Student: The target is a prophage protein from Enterobacteriaceae.

Target sequence: MNQLKRLVVSGLLFASFGANAECWIIGDLKGQEASSSDGYNYKLSSIPDTFHLVISKEKADLILAKDGIGGGIDYYPLSPNAMMGRSYRDGQLTLVTWAISNDGKVIHTRTISRSDIGSFTGSFVGNVKGKC

Starting minibinder sequence: GVDPAIVQELYDSVDENLPEAYKEKGREKVKAIGKAKKKDLKAKKSDLAMFYIQPEQYGLDMKPNALEELLDILKKVPT

Co-folded model of the target and the binder:
Amino acid sequence: MNQLKRLVVSGLLFASFGANAECWIIGDLKGQEASSSDGYNYKLSSIPDTFHLVISKEKADLILAKDGIGGGIDYYPLSPNAMMGRSYRDGQLTLVTWAISNDGKVIHTRTISRSDIGSFTGSFVGNVKGKC
Amino acid sequence: GVDPAIVQELYDSVDENLPEAYKEKGREKVKAIGKAKKKDLKAKKSDLAMFYIQPEQYGLDMKPNALEELLDILKKVPT
């Protein structure tokens, strides 16, 4: 059992490492946003949801904590603690960033532009509320 | 200004399509449309539509046709 136990542990660790993702519970997002609807006047804004931010070497996702439902766009890992989302679909450009900071904060930006509706920019800071 | 029946359609869209956490803000934006003077109406319509296209809402809990249905209702509000 010695050689097989060692191989199984090593294989599980490598497979677990490939399947293991960091998962942060994030919320309390507050910041500022501006949109074309009023000529890009920046105003205070908040995002009321709690999310799970999931990052592994191969994939990333933003998940709504209440329902477990994933994000509406594709996310890509940039580092062990940062990801970006991007989409260009139906004339709508969406660019999003999420990063976990060493001080227990989460940093988030978004750009949304759709020529028939308008354009939007926002920058937010929130809290890491725990690991999941 | 805006036909009360159309304002009610906008409230119904918010209550049916937006996630619970976003319904209060959505209703406030509909109320702003109902109270807007004609010169401000285009901006208030745009503000509600921009609220519907945020990626967290679309990816998390929006019906697939919610934005298209909203835009159809908003076409009934002349600017």
């Amino acid at each position: 059992m010695n050689q097989l136990k060692r191989l199984v542990v090593s294989g599980l660790l490598f497979a677990s490492f490939g399947a293991n993702a960091e998962c942060w519970i994030i919320g309390d997002l507050k910041g500022q946003e501006a949109s074309s609807s009023d000529g890009y006047n920046y105003k205070l804004s908040s995002i009321p949801d709690t999310f799970h931010l999931v990052i592994s070497k191969e994939k990333a996702d933003l998940i709504l904590a209440k329902d477990g439902i994933g994000g509406g766009i594709d996310y890509y890992p940039l580092s062990p603690n940062a990801m970006m989302g991007r989409s260009y679909r139906d004339g709508q450009l969406t660019l999003v960033t999420w990063a976990i900071s060493n001080d227990g904060k989460v940093i988030h930006t978004r750009t949304i532009s759709r020529s028939d509706i308008g354009s939007f920019t926002g920058s937010f800071v929130g809290n890491v509320k725990g690991k999941c | 200004g805006v036909d009360p029946a159309i304002v009610q359609e906008l409230y119904d869209s918010v209550d049916e399509n937006l996630p619970e956490a976003y319904k209060e803000k959505g209703r406030e934006k509909v109320k702003a449309i109902g109270k807007a003077k004609k010169k401000d109406l285009k901006a208030k319509k745009s503000d509600l539509a921009m609220f519907y296209i945020q990626p967290e809402q679309y990816g998390l809990d929006m019906k697939p046709n919610a934005l298209e249905e909203l835009l159809d209702i908003l076409k009934k509000v002349p600017t």

Tutor: All structures and binding outcomes here are computed predictions rather than measurements.

Student: In the first trial, is the binder's D47E/E56K/L60K an upgrade?

Tutor: No, a predicted downgrade. The binder's loop residue L60 rests against target F51 and L64, whereas lysine only grazes target I69. On binder helix 3, E47 pairs with target K43 but approaches the like-charged D38, and K56 brushes target G72 and I73. The lost hydrophobic packing is a plausible cause, though the swaps aren't separated.

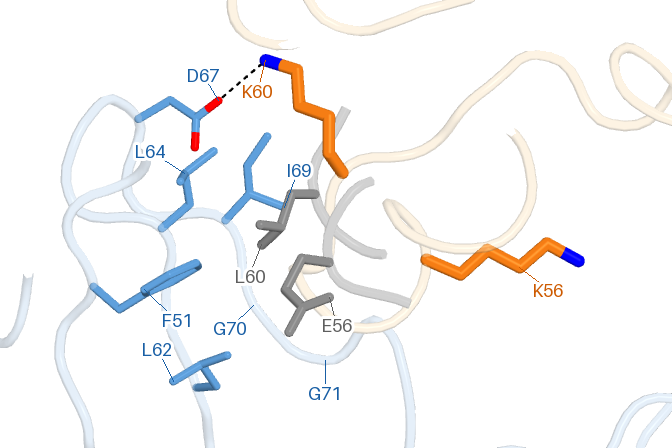
Binder L60K/E56K near target F51, L64 and I69, with old side chains gray, new ones orange and target residues blue. Throughout, dashed lines are the polar contacts of just the one model drawn; a bond that most other predictions lack is treated as absent in the text.

Student: Should I6T/S13A be considered a gain-of-binding variant?

Tutor: Yes, it gains predicted binding and becomes the best design so far. Neither helix 1 position holds a steady contact with the target, before or after. Binder A49 newly settles against target I117, but the contacts don't directly explain the gain.

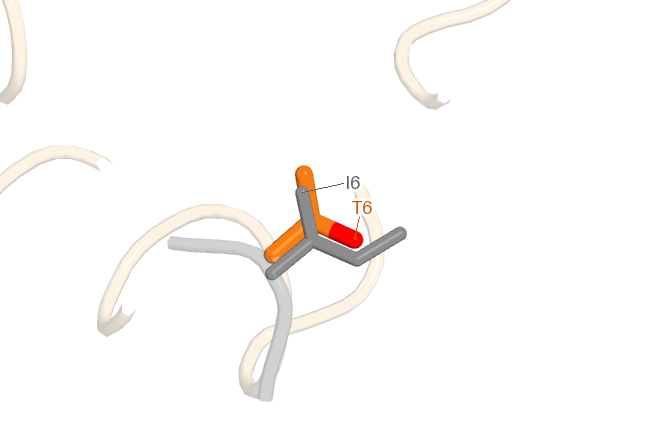
Binder I6T, with no target residue close enough to draw.

Student: Does Y22M/M50S raise, lower or preserve binding?

Tutor: It lowers predicted binding sharply. Binder Y22, on helix 2, lies against target P48 and D49 and hydrogen-bonds to the latter, while M50, on helix 3, covers target I117 through F120. The variant can't be placed reliably. Serine is probably too small to cover that strand, and methionine lacks tyrosine's hydroxyl, so either swap could matter.

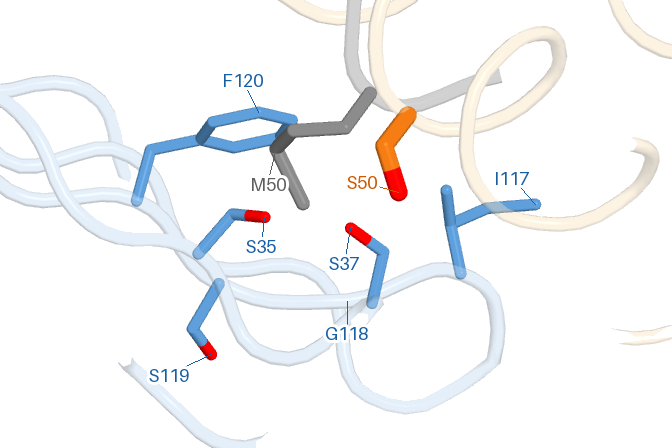
Binder M50S beside target S35, S37 and I117 through F120.

Student: Will M62Y let the binder engage the target more strongly?

Tutor: No, far less strongly in the prediction. Methionine in this binder loop has no lasting target contact, while tyrosine leans on target I69. That added contact leaves the large loss unexplained.

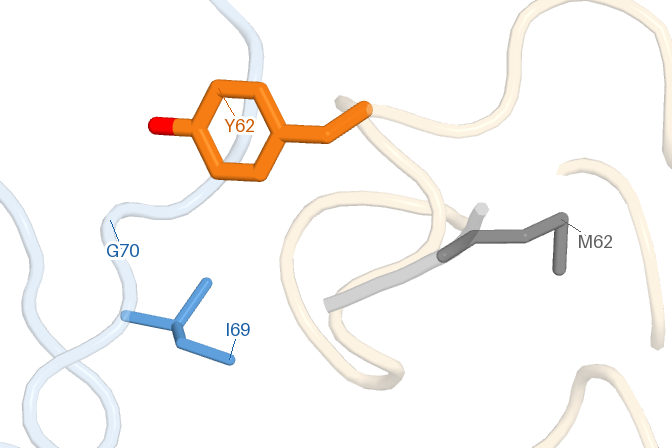
Binder M62Y near target I69 and G70, with the old binder laid onto the new pose.

Student: Is A21F/G59Y/L67D an upgrade?

Tutor: No, a modelled downgrade. Binder F21 presses on target D49, which alanine only skims. But Y59 loses the loop glycine's backbone hydrogen bond to target G72, and D67, on helix 4, gives up leucine's contact with target I117, a poor partner for a charge. The binder shifts, also losing Y22's packing on target D49 and S46's hydrogen bond to the target I117 backbone.

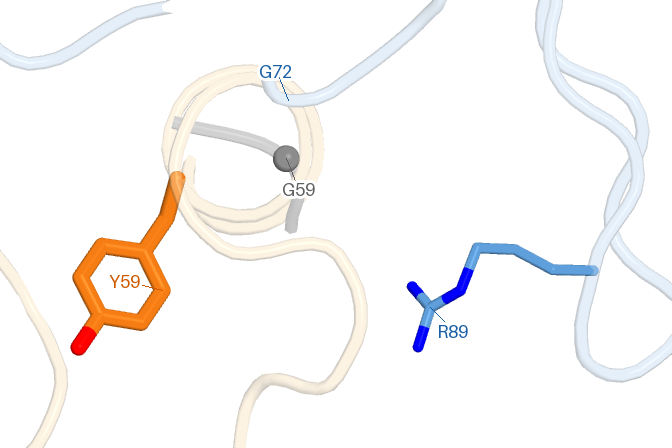
Binder G59Y near target G72 and R89.

Student: Does E56I count as a gain-of-binding swap?

Tutor: Yes, it is predicted to gain binding, and it is carried forward. Going into this trial, binder E56 lies against target I47 and F51 and forms a salt bridge with R110; isoleucine merely brushes target G72. Along helix 3, however, binder A43, M50 and I53 pick up target S37, S35 and F120, respectively. The benefit may come from how the helix sits.

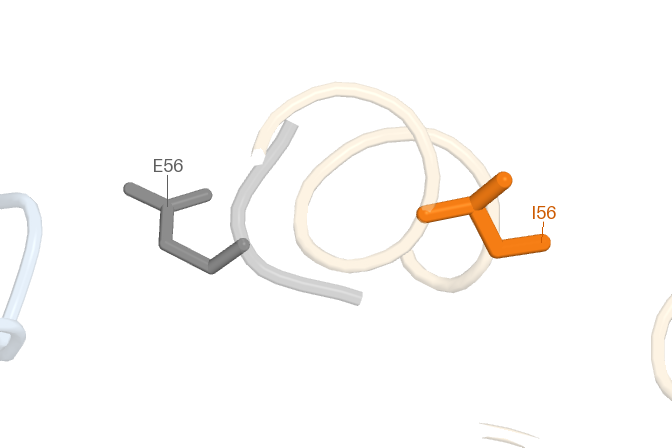
Binder E56I, with the old binder laid onto the new pose and no target residue close enough to draw.

Student: Does A43K/M50A/Y58S raise, lower or preserve binding?

Tutor: It lowers computed binding greatly, leaving no trustworthy pose. Besides changing the binder's A43 and M50, it removes Y58, which nestles against target I47, F51 and L62 and hydrogen-bonds to H108 and R110. Shrinking two large helix 3 side chains probably leaves hydrophobic surface uncovered, though no single swap can be blamed.

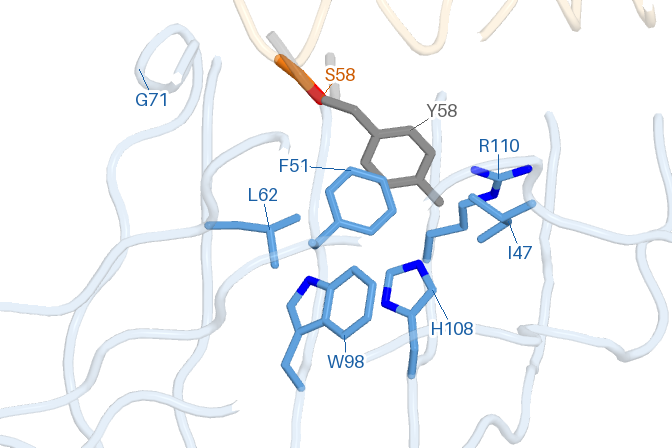
Binder Y58S among target I47, F51, L62, W98, H108 and R110.

Student: Will L71R make the binder hold on more strongly?

Tutor: No, it is expected to hold far less strongly. Binder L71, on helix 4, touches target I117, and with arginine no dependable pose emerges. This lone swap suggests that the spot needs a nonpolar partner and tolerates a long, charged one poorly.

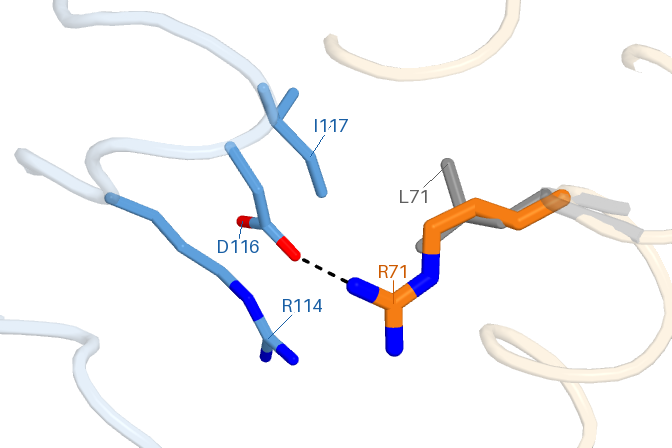
Binder L71R near target R114, D116 and I117.

Student: Is A21S/D47E an upgrade?

Tutor: No, a large predicted downgrade. Binder S21 keeps alanine's contact with target P48 and adds a hydrogen bond to D49. Binder E47 still skims target S37 and now K43 too, while M50 loses target S119. These modest changes don't account for so large a drop.

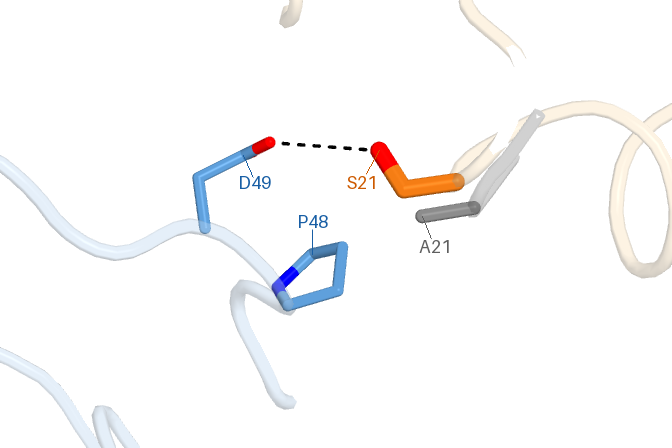
Binder A21S beside target P48 and D49.

Student: Should D47S be considered a gain-of-binding variant?

Tutor: No, it loses much of its predicted binding. Both side chains only graze target S37, but binder A43 comes away from S37, and binder I53 from target F120. The aspartate may help position helix 3 indirectly.

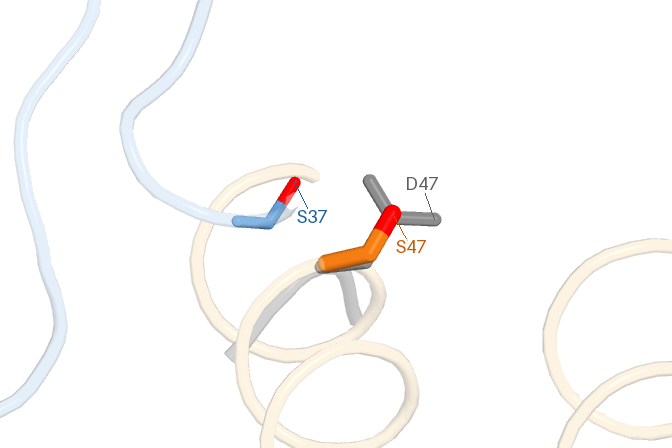
Binder D47S beside target S37.

Student: Does P55L/I56E/D61L raise, lower or preserve binding?

Tutor: It raises predicted binding, giving a new best design so far. Binder positions 55 and 61 have no steady target contact before or after, and the restored E56 makes a backbone hydrogen bond to target G72. Binder Q57 gains packing and a hydrogen bond with target T94, and M50 reaches target I112 while leaving S35. Binder A21 and I53 let go of target P48 and F120, respectively. Replacing proline might relax helix 3, but that swap isn't isolated.

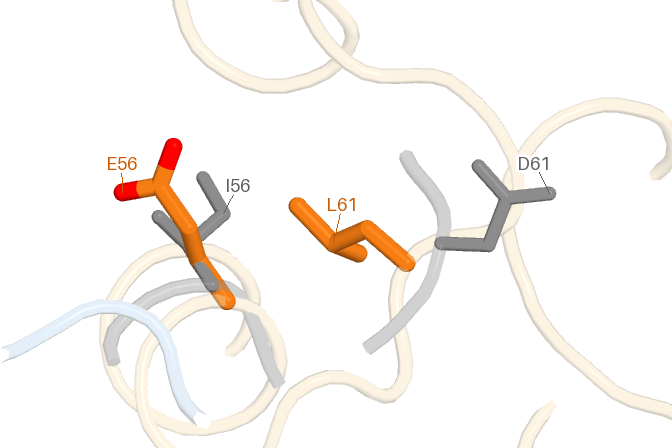
Binder I56E/D61L, with no target residue near enough to draw.

Student: Will D47Y/Q57I/Y58F let the binder engage more strongly?

Tutor: No, far less strongly, as modelled. Binder Y47 gains contacts with target S37, D38 and K43. Yet I57 forfeits glutamine's hydrogen bonds to target T94 and R110, and F58 keeps the ring packing but loses the bonds to target H108 and R110. Losing that network may outweigh new polar contacts elsewhere; binder E68 also nears the like-charged target D90.

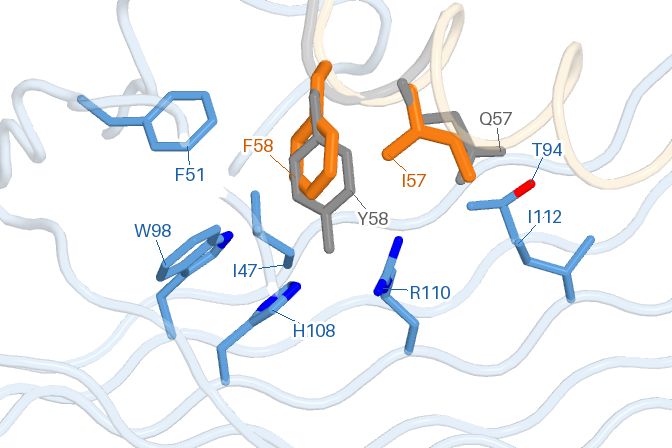
Binder Y58F/Q57I among target I47, F51, T94, H108 and R110.

Student: Is S46G/D47L/I53R an upgrade?

Tutor: No, a steep computed downgrade, without a reliable pose. Binder S46 hydrogen-bonds to the target I117 backbone, and I53 fits against target Q92, I112 and I117. Glycine removes the hydroxyl, and arginine brings charge to a largely greasy patch. Either could hurt, as could replacing binder D47 again.

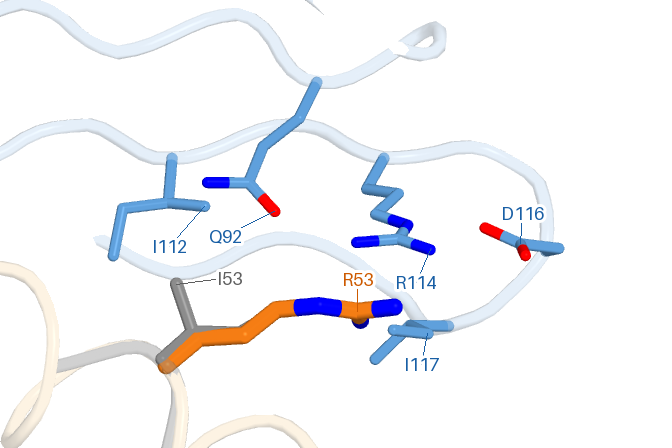
Binder I53R near target Q92, I112 and I117, with the variant laid onto the earlier design's pose.

Student: Is M50K a gain-of-binding swap?

Tutor: No, predicted binding falls heavily. Methionine lies across target I112, G118, S119 and F120. Lysine keeps some packing and hydrogen-bonds to target S35 and S36, and neighbouring binder residues add contacts. However, binder Q57 loses its hold on target T94 and R110, so accommodating the charge may pull helix 3 out of place.

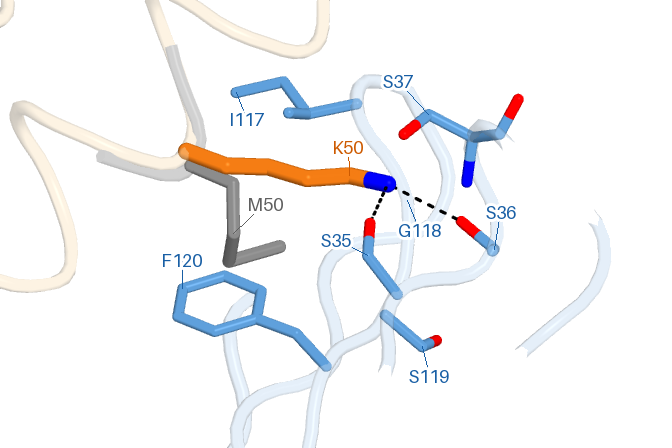
Binder M50K beside target S35, S36 and I117 through F120.

Student: And does M50E raise, lower or preserve binding?

Tutor: It lowers predicted binding, though less drastically. Glutamate hydrogen-bonds to target S35 but retains only F120 of methionine's packing partners. Binder Q54 gains bonds to target E33 and R110, while Q57 again loses its bonds to target T94 and R110. Since both charges fare worse, this position seems to prefer a nonpolar side chain.

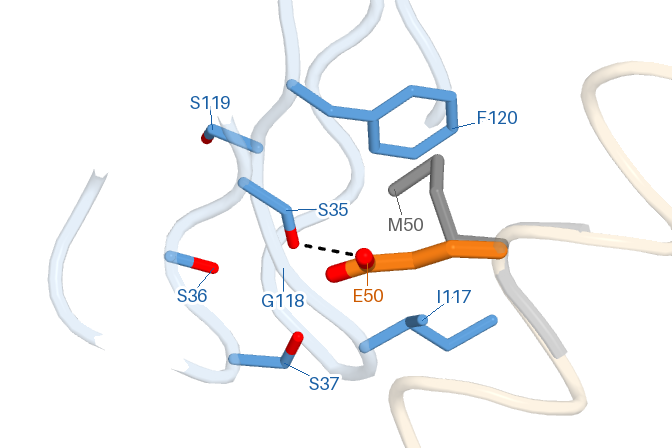
Binder M50E beside target S35 and I117 through F120.

Student: Will A13V/Y22R/Y58L let the binder engage more strongly?

Tutor: No, less strongly in the prediction. Binder position 13 stays off the interface, and R22 keeps target P48 while forming a salt bridge with D49. Binder L58 still meets target I47 and F51 but loses W98 and the hydrogen bonds to H108 and R110. Leucine appears to do only part of tyrosine's job, though the other swaps may contribute.

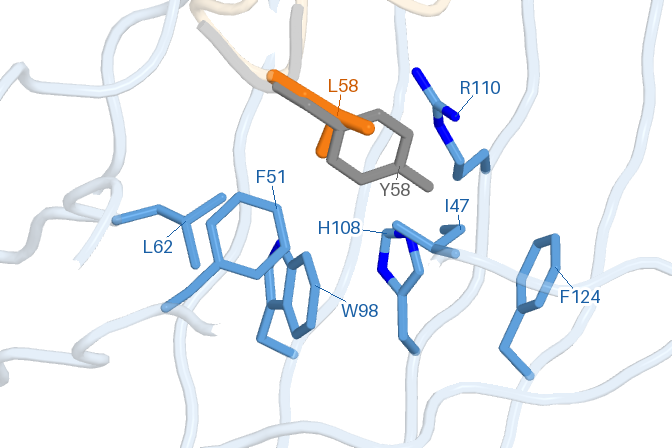
Binder Y58L among target I47, F51, W98, H108 and R110.

Student: Is A21E/L55A/Q57N an upgrade?

Tutor: No, an expected downgrade. Binder E21 gains a salt bridge with target K66 but sits near the like-charged D49, and position 55 remains out of contact. Binder N57 keeps the backbone bond to target G72 and touches R110, yet loses I73 and the hydrogen bonds to T94 and R110. Asparagine may be too short.

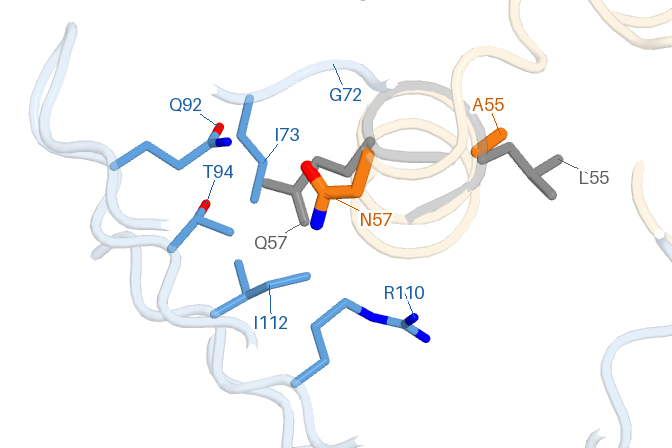
Binder Q57N/L55A near target G72, I73, T94 and R110.

Student: Should Y22F/S46D/A49K be considered a gain-of-binding variant?

Tutor: No, it loses modelled binding. Binder F22 rests on target I47 and P48 but has no hydroxyl for D49. Binder D46 and K49 both touch target I117, but serine's hydrogen bond to its backbone is gone. Binder I53 and L71 also leave I117, although M50 reaches it and D47 gains target S37. The missing bonds and disturbed packing could each contribute.

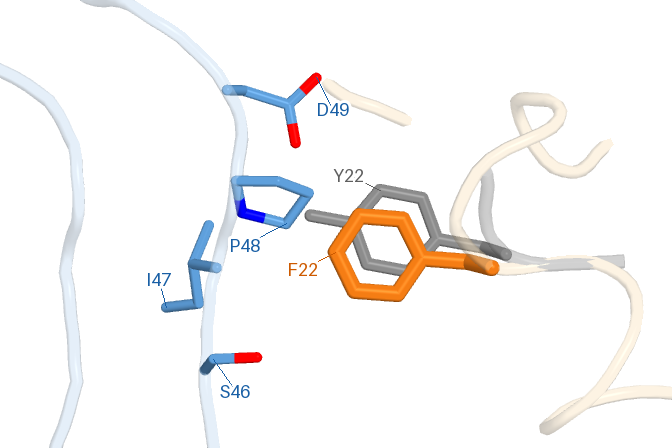
Binder Y22F beside target I47, P48 and D49.

Student: Which design comes out best overall?

Tutor: The one from the P55L/I56E/D61L trial, with a confidently predicted interface and far better predicted binding than the start. It carries I6T/S13A/P55L/D61L, since position 56 returns to glutamate. None of those four residues steadily contacts the target, so any benefit from them seems indirect.

Its sequence: GVDPATVQELYDAVDENLPEAYKEKGREKVKAIGKAKKKDLKAKKSDLAMFYIQLEQYGLLMKPNALEELLDILKKVPT

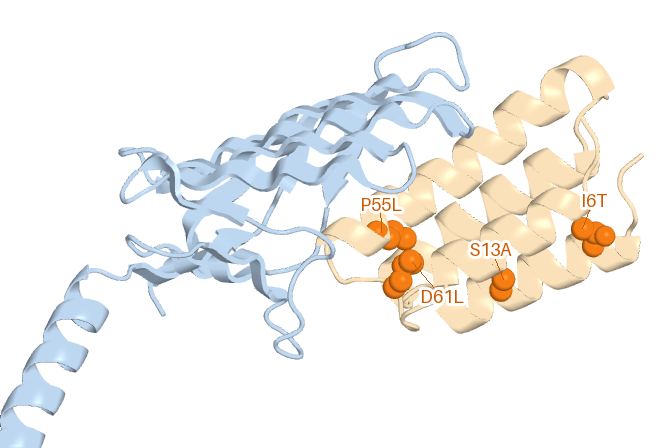
The final complex, with the target pale blue, the binder pale orange and side chains that differ from the start as orange spheres.

Student: What does this target want from a binder?

Tutor: The predictions favor nonpolar side chains at binder A49, M50, I53 and L71, covering the target's strand surface around I112, I117 and F120. They favor tyrosine at binder 58, with its ring against target I47, F51 and W98 and its hydroxyl toward H108 and R110, and glutamine at 57 to reach target T94 and R110. Binder Y22 at target P48 and D49, S46 at the target I117 backbone, and L60 against target L64 round out the interface, though the evidence for these and for 53, 57 and 58 comes from combined swaps.

They also favor keeping binder D47 and M62, despite little direct contact. They disfavor charge at binder 50 and 71, and probably at 53 and 60, as well as new contacts gained at the cost of the hydrogen bonds from binder Q57 and Y58.